Student: The target is Ribonuclease P protein component 1 from Heimdallarchaeum: MIFNKKLYIWAKLAVGIHGYYIEIVKSSIESLSNLSGVVVDETAHMIKVLSQDKIRTIPKKGSVFKITIEPGLTVRVNGENLLGKPEDRMKKKKYSW

The starting nanobody, numbered sequentially along its chain, is: QVQLQESGGGLVQAGDSLRLSCAASGRTDSIYAMGWFRQAPGKEREFVAASDDGTKYADSVKGRFTISRNNAKNTVYLQMNSLKPEDTAVYYCVASDFTIDEGDTSDDDDYYWGQGTQVTVSS

Predicted complex (target, then binder):
Amino acid sequence: MIFNKKLYIWAKLAVGIHGYYIEIVKSSIESLSNLSGVVVDETAHMIKVLSQDKIRTIPKKGSVFKITIEPGLTVRVNGENLLGKPEDRMKKKKYSW
Amino acid sequence: QVQLQESGGGLVQAGDSLRLSCAASGRTDSIYAMGWFRQAPGKEREFVAASDDGTKYADSVKGRFTISRNNAKNTVYLQMNSLKPEDTAVYYCVASDFTIDEGDTSDDDDYYWGQGTQVTVSS
């Protein structure tokens, strides 16, 4: 099956990242760097990650993430491109992350 | 934008080794994966190897080619040993902010591509 992979990745990120595995590659908050886990909640400006039995709240702005969308598909995402609620991101038809 | 510059191609004899290099410049902070594709005359472009959190190889090169990466220099290498005439191709460096798929046949918008370096293996 031939498909546009960038469009697929954009769609998977735009509908929201709840349930994806995520790793914080860079953060403006030093204590959050290299944290990883499953996204359990997402707001316009923050994500909540279940890491080592604790829920950690990470700002989207100033962060860089590695997000595993599905087995075998990982994407490096600038947190600035995840700002806003999923429904608002879906209105922008641009493959940007 | 990411720009890729390959080097190390050339003409060698069967059984010889070559080492290809590819340096990335520009917005390299977005790069997750780097790798290599190749295209022989009259054939479709095909996957060779990729490096991200691990390594992947096409079946035709497993055991003969080794991909490695220096993230500090944003450079990927392809060590090609036991070269065969069938390895003759233009080798393209690729970079991506997502996983490089060995089955990917799209060639223009999914990855950043280098200009290619010619490898010719004579009998």
């Amino acid at each position: 099956m031939i498909f546009n992979k960038k469009l697929y990745i954009w769609a998977k990120l735009a509908v929201g990242i709840h349930g994806y595995y995520i790793e914080i590659v860079k953060s403006s908050i030093e204590s959050l760097s290299n944290l990883s886990g499953v996204v359990v909640d997402e707001t316009a400006h923050m994500i909540k990650v279940l890491s080592q039995d604790k829920i950690r709240t990470i700002p989207k702005k100033g962060s860089v993430f590695k997000i595993t969308i599905e087995p075998g598909l990982t994407v490096r995402v600038n947190g600035e491109n995840l700002l806003g609620k999923p429904e608002d991101r879906m209105k922008k038809k641009k493959y940007s992350w | 934008q990411v720009q890729l510059q390959e080097s190390g191609g050339g003409l060698v004899q069967a059984g010889d080794s070559l080492r290809l290099s590819c340096a990335a410049s520009g917005r390299t902070d977005s790069i997750y994966a780097m790798g290599w594709f190749r295209q022989a005359p009259g054939k479709e472009r095909e996957f060779v190897a990729a490096s991200d959190d691990g390594t992947k190889y096409a079946d035709s090169v497993k055991g003969r080619f080794t991909i490695s990466r220096n993230n500090a220099k944003n450079t990927v290498y392809l060590q090609m040993n036991s070269l065969k005439p069938e390895d003759t191709a233009v080798y393209y460096c690729v970079a991506s902010d997502f996983t490089i798929d060995e089955g990917d046949t799209s060639d223009d918008d999914d990855y950043y591509w280098g200009q290619g370096t010619q490898v010719t293996v004579s009998s």

Tutor: All structures and outcomes here are computed, and none has been checked by experiment.

Student: What does D53→L/F98→I do to the binder?

Tutor: D53, in CDR2, forms a salt bridge with target K66. F98, in CDR3, nestles against target K5, K6, I9, L73, V75 and W97. The mutant comes out far behind the start in the prediction, with no reliable placement on the target. Losing a charge pair and an aromatic ring could each contribute.

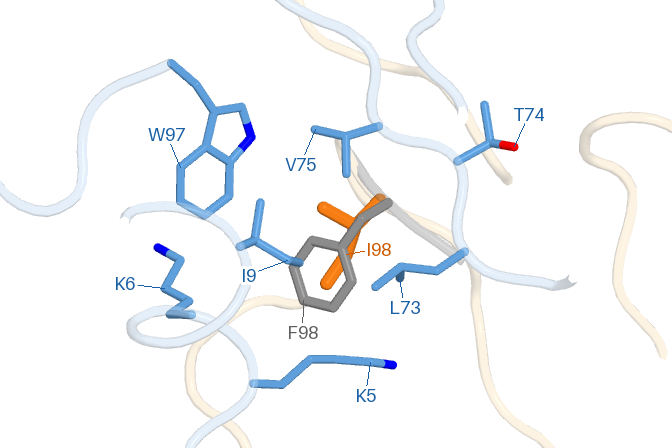
F98→I beside target K5, K6, I9, L73, V75 and W97, with the old side chain gray, the new one orange and target residues blue. Only one of the repeated predictions is pictured each time, with dashes for its possible hydrogen bonds; only those that persist from model to model count as bonds in the text.

Student: And S30→D/F98→M?

Tutor: S30, in CDR1, only grazes target R76, while F98 fills the patch just described. The calculation strongly disfavors this pair and finds no convincing complex. Flexible methionine may replace a flat ring poorly, but the new aspartate could also be responsible.

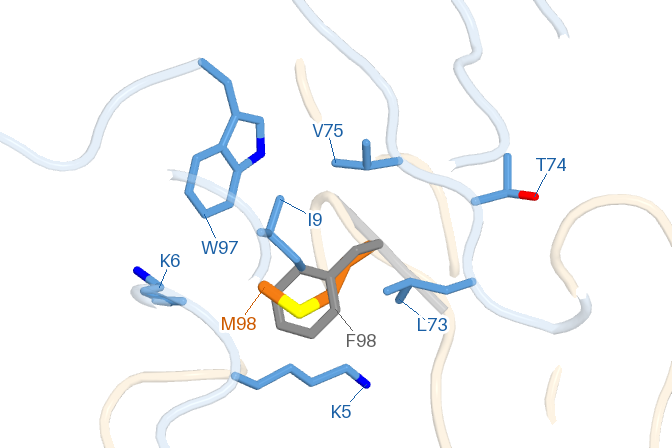
F98→M among target K5, K6, I9, L73, V75 and W97.

Student: What about Y32→S/D101→Q?

Tutor: Y32, in CDR1, rests on target K66 and T74, and D101, in CDR3, brushes target K5. This mutant also falls far behind, without a dependable pose. Serine may be too short to reach the target's strands, and glutamine removes a negative charge near a lysine.

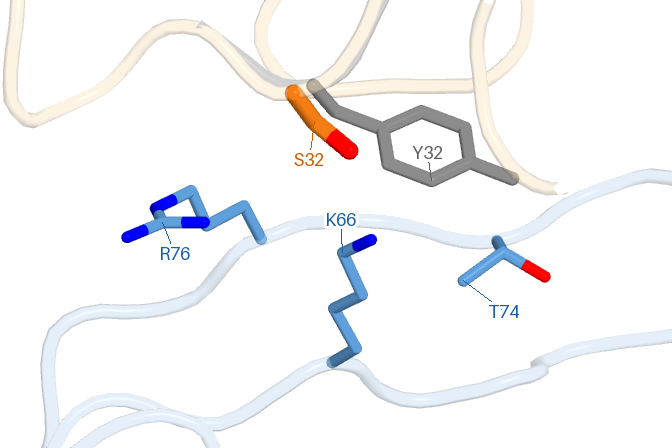
Y32→S near target K66, T74 and R76.

Student: How does I31→T/D110→K fare?

Tutor: Both original residues make only light contact, I31 in CDR1 with target R76, and D110 in CDR3 with target N4, K5 and K6. The mutant is heavily disfavored, and its position is uncertain. A lysine facing lysines could be repelled, though I31→T may matter too.

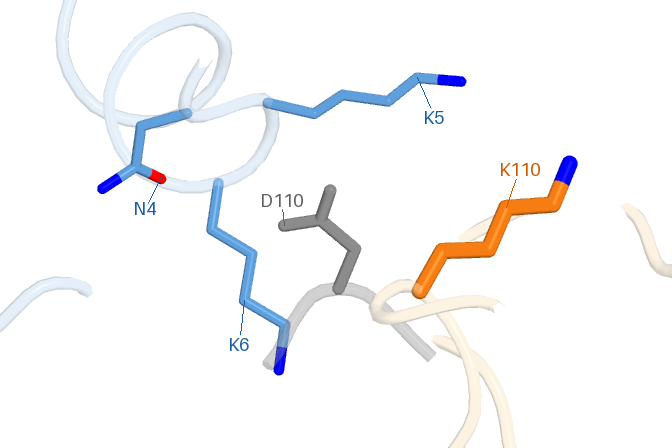
D110→K near target N4, K5 and K6.

Student: What happens with T99→S/D110→N?

Tutor: T99, in CDR3, lies against target G72 and L73 and hydrogen-bonds to the backbone of target T74. D110 skirts target N4, K5 and K6. The prediction puts this mutant about level with the start, which remains the running best. S99 keeps the T74 bonds and adds hydrogen bonds to target G72 and K5. N110 stays peripheral, and binder D104 now touches K5. Serine retains the hydroxyl, which plausibly preserves threonine's role.

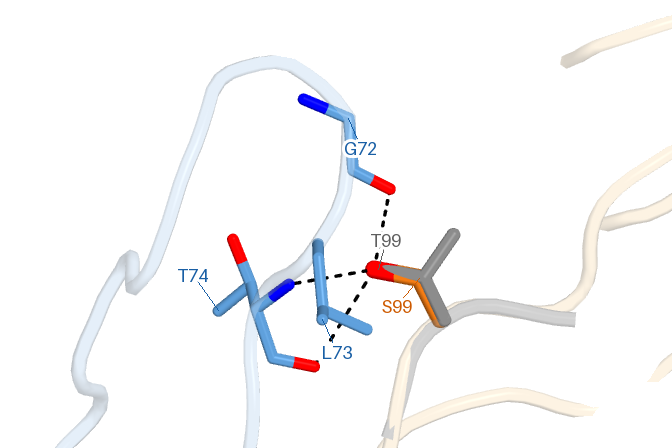
T99→S alongside target G72, L73 and T74.

Student: And S30→P/D97→Y?

Tutor: S30 skims target R76. Binder D97, in CDR3, pairs its backbone with that of R76, and both touches and hydrogen-bonds to target W97. The mutant comes out far behind, with no trustworthy pose. Proline could distort CDR1, or tyrosine could crowd the backbone pairing.

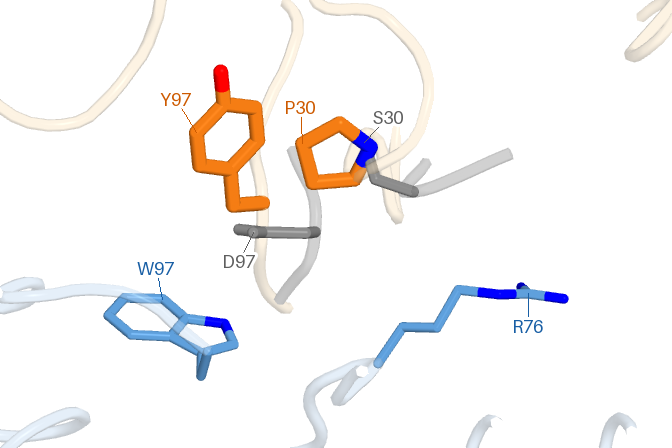
D97→Y and S30→P with target R76 and W97.

Student: What does F98→S/D110→S give?

Tutor: These replace the ring lying between the target's helix and strands, and the aspartate at the edge near target K5 and K6. The calculation plainly disfavors the mutant. S98 touches only target V75, S110 grazes K5, and binder T99 gains a hydrogen bond to K5. Lost nonpolar contact is the likely cost. Yet a pose survives, unlike with the larger I98 and M98, so size alone cannot explain those earlier results.

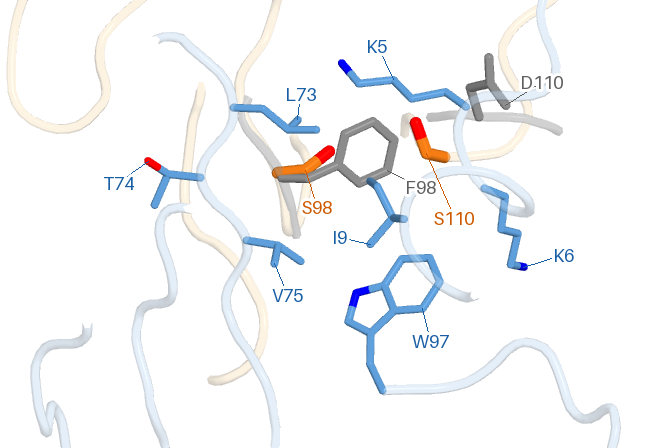
F98→S and D110→S with target K5, K6, I9, L73, V75 and W97.

Student: What about F98→W alone?

Tutor: F98 sits against target K5, K6, I9, L73, V75 and W97. The mutant roughly ties with the start and is not carried forward. Tryptophan keeps those contacts except K6, while binder T99 loses its contact with L73. The patch seems to accept either ring.

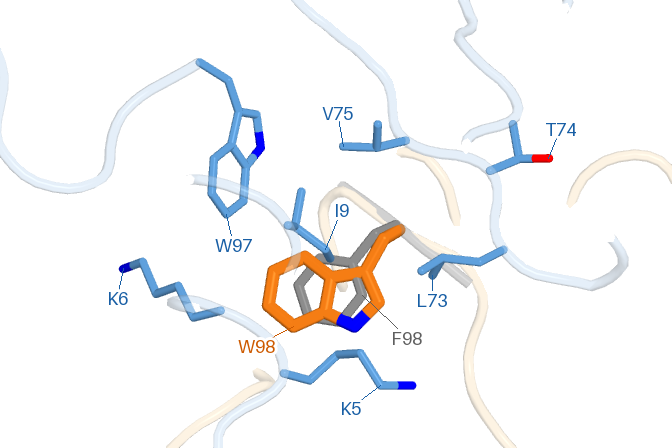
F98→W among target K5, K6, I9, L73, V75 and W97.

Student: How about Y32→Q/Y111→F?

Tutor: Y32 leans on target K66 and T74, and Y111, in CDR3, just reaches target K5. This mutant comes out ahead in the prediction and becomes the running best. Q32 touches target T74 and R76 and hydrogen-bonds to R76, while F111 makes no lasting contact. Binder D29 gains a salt bridge with target K26, and T99 bonds to K5 but leaves G72. Glutamine's amide plausibly suits the arginine, though neither mutation appears alone.

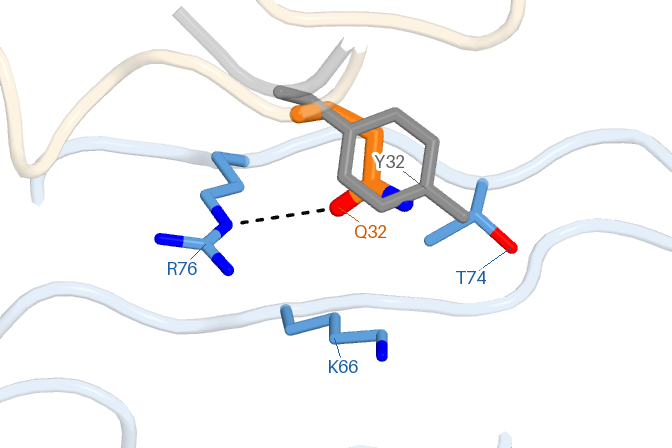
Y32→Q near target K66, T74 and R76.

Student: On that design, what does I31→A/T99→S do?

Tutor: I31 now hydrogen-bonds through its backbone to target R76. T99 bonds to target K5 and T74 and touches L73. The mutant is strongly disfavored against the running best, with no reliable pose. Since S99 is tolerated earlier, suspicion falls on alanine, which might support CDR1 less well, but the background differs.

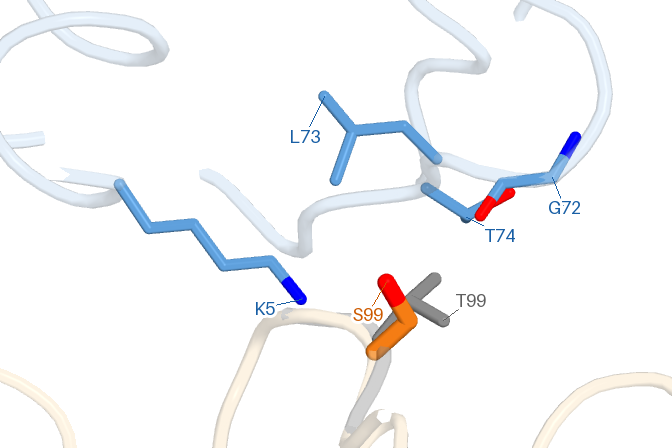
T99→S, laid onto the earlier design's pose, with target K5, G72, L73 and T74.

Student: And D97→H?

Tutor: Binder D97 pairs backbones with target R76 and rests against target W97. The calculation favors histidine, so it joins the running best. H97 keeps both contacts, while binder F98 loses touch with target K6. An imidazole ring may sit better against tryptophan than a carboxylate does, but the contacts themselves do not explain the gain.

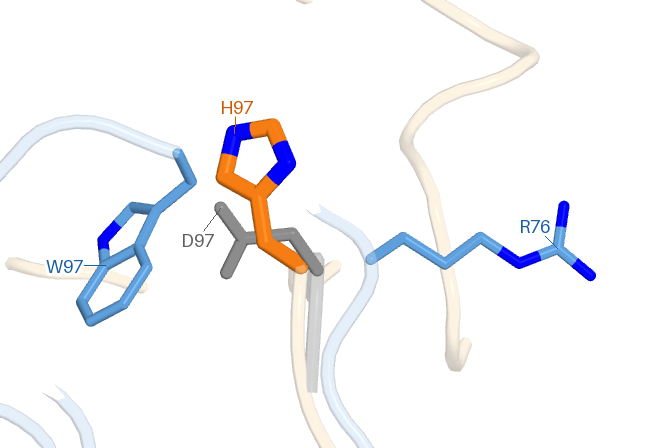
D97→H beside target R76 and W97.

Student: What comes of I100→N/D101→N?

Tutor: In CDR3, I100 lightly touches target K5, and D101 now forms a salt bridge with it. The mutant lands far behind the running best and cannot be placed with confidence. Asparagine at 101 cannot supply the charge, and a polar residue at 100 may unsettle the loop.

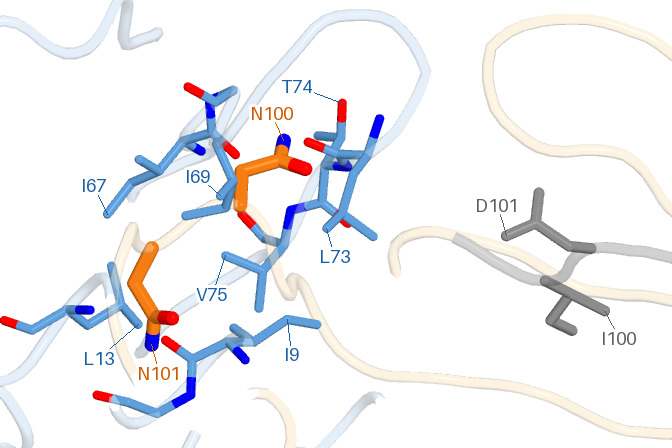
D101→N and I100→N, laid onto the earlier design's pose, with target residues including I9, W10, L13, L73 and V75.

Student: What about T105→Y?

Tutor: T105, in CDR3, has no persistent contact with the target. The prediction is essentially unchanged, and threonine stays. Tyrosine makes no steady contact either, so its ring probably has little to add here.

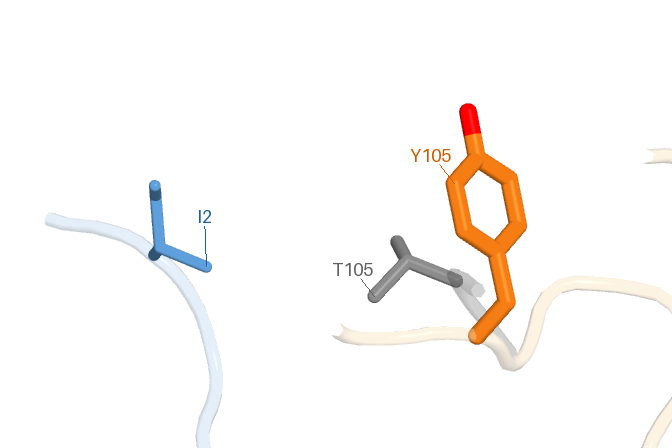
T105→Y with target I2.

Student: And Q32→W/H97→L?

Tutor: Q32 touches target T74 and hydrogen-bonds to R76, while H97 pairs backbones with R76 and lies against target W97. The calculation heavily disfavors the mutant and gives no credible pose. Both polar side chains near R76 give way to nonpolar ones, and either swap might disturb the fit.

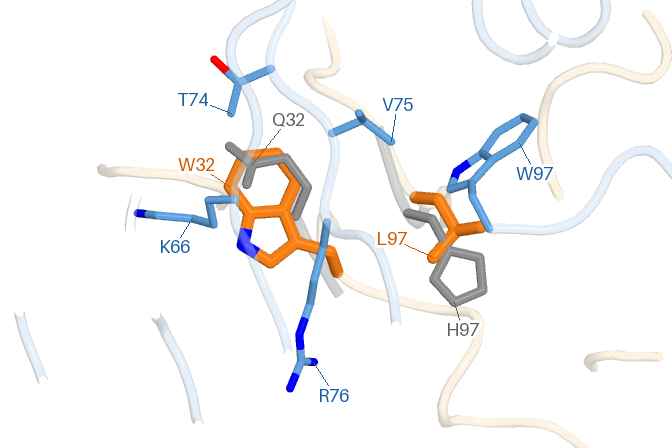
Q32→W and H97→L with target K66, T74, V75, R76 and W97.

Student: How does S30→L/F98→W do?

Tutor: S30 makes glancing contact with target V64 and R76, and F98 sits against target K5, I9, V75 and W97. The mutant comes out ahead, and both mutations enter the running best. L30 settles against target V64, V77 and N78, while W98 keeps the ring's contacts and adds K6. Because F98→W alone is neutral earlier, leucine's new nonpolar contact is the likelier cause, though it is not isolated.

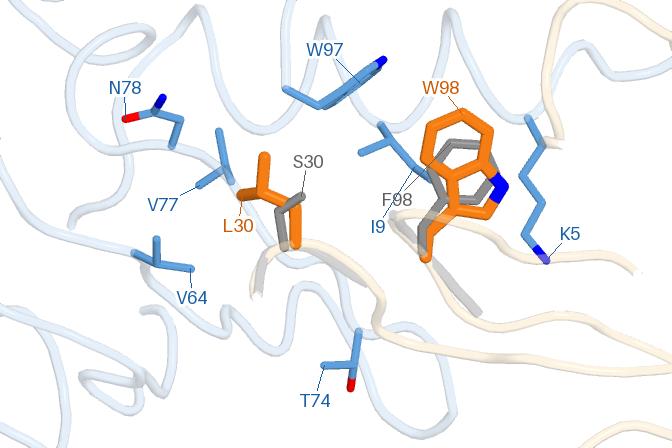
F98→W and S30→L with target K5, I9, V64, V77, N78 and W97.

Student: What does Q32→E do?

Tutor: Q32 rests on target T74 and R76 and hydrogen-bonds to R76. The two designs come out about even, so glutamine stays. E32 forms salt bridges with target K66 and R76. The cost of stripping water from a charged group may offset them.

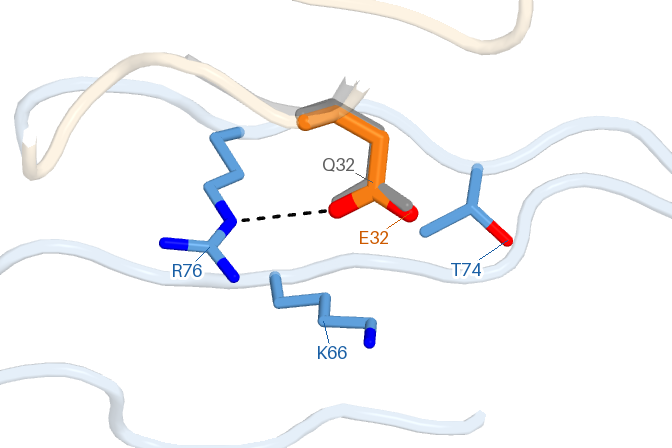
Q32→E near target K66, T74 and R76.

Student: Which design is best overall?

Tutor: The one carrying S30→L/Y32→Q/D97→H/F98→W/Y111→F. It comes out far ahead of the start, with a confidently predicted interface: QVQLQESGGGLVQAGDSLRLSCAASGRTDLIQAMGWFRQAPGKEREFVAASDDGTKYADSVKGRFTISRNNAKNTVYLQMNSLKPEDTAVYYCVASHWTIDEGDTSDDDDFYWGQGTQVTVSS

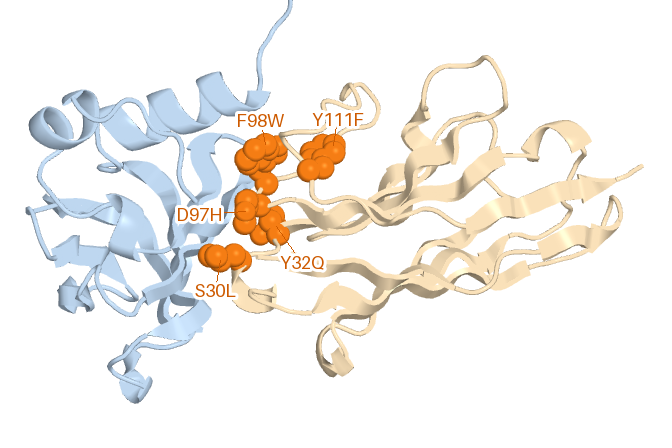
The final complex, with the target pale blue, the binder pale orange and side chains that differ from the start as orange spheres.

Student: So what does this target want from a binder?

Tutor: The predictions favor an aromatic ring at binder 98, either phenylalanine or tryptophan, against target K5, I9, V75 and W97. On either side, H97 and T99 pair their backbones with target R76 and T74. Histidine is preferred over aspartate at 97, and a small hydroxyl side chain suits 99.

In CDR1, they favor leucine at 30 against target V64 and V77, and glutamine or glutamate at 32 beside R76, with I31 retained. Acidic residues meet the surrounding target lysines: binder D29 with K26, D53 with K66, D101 and D104 with K5, and D110 with K6.

The changes to avoid are losing the ring at 98, shrinking 31, neutralizing 53 or 101, placing a positive charge at 110, and putting tyrosine or leucine at 97. Each appears only in paired mutations, so these cautions are inferences.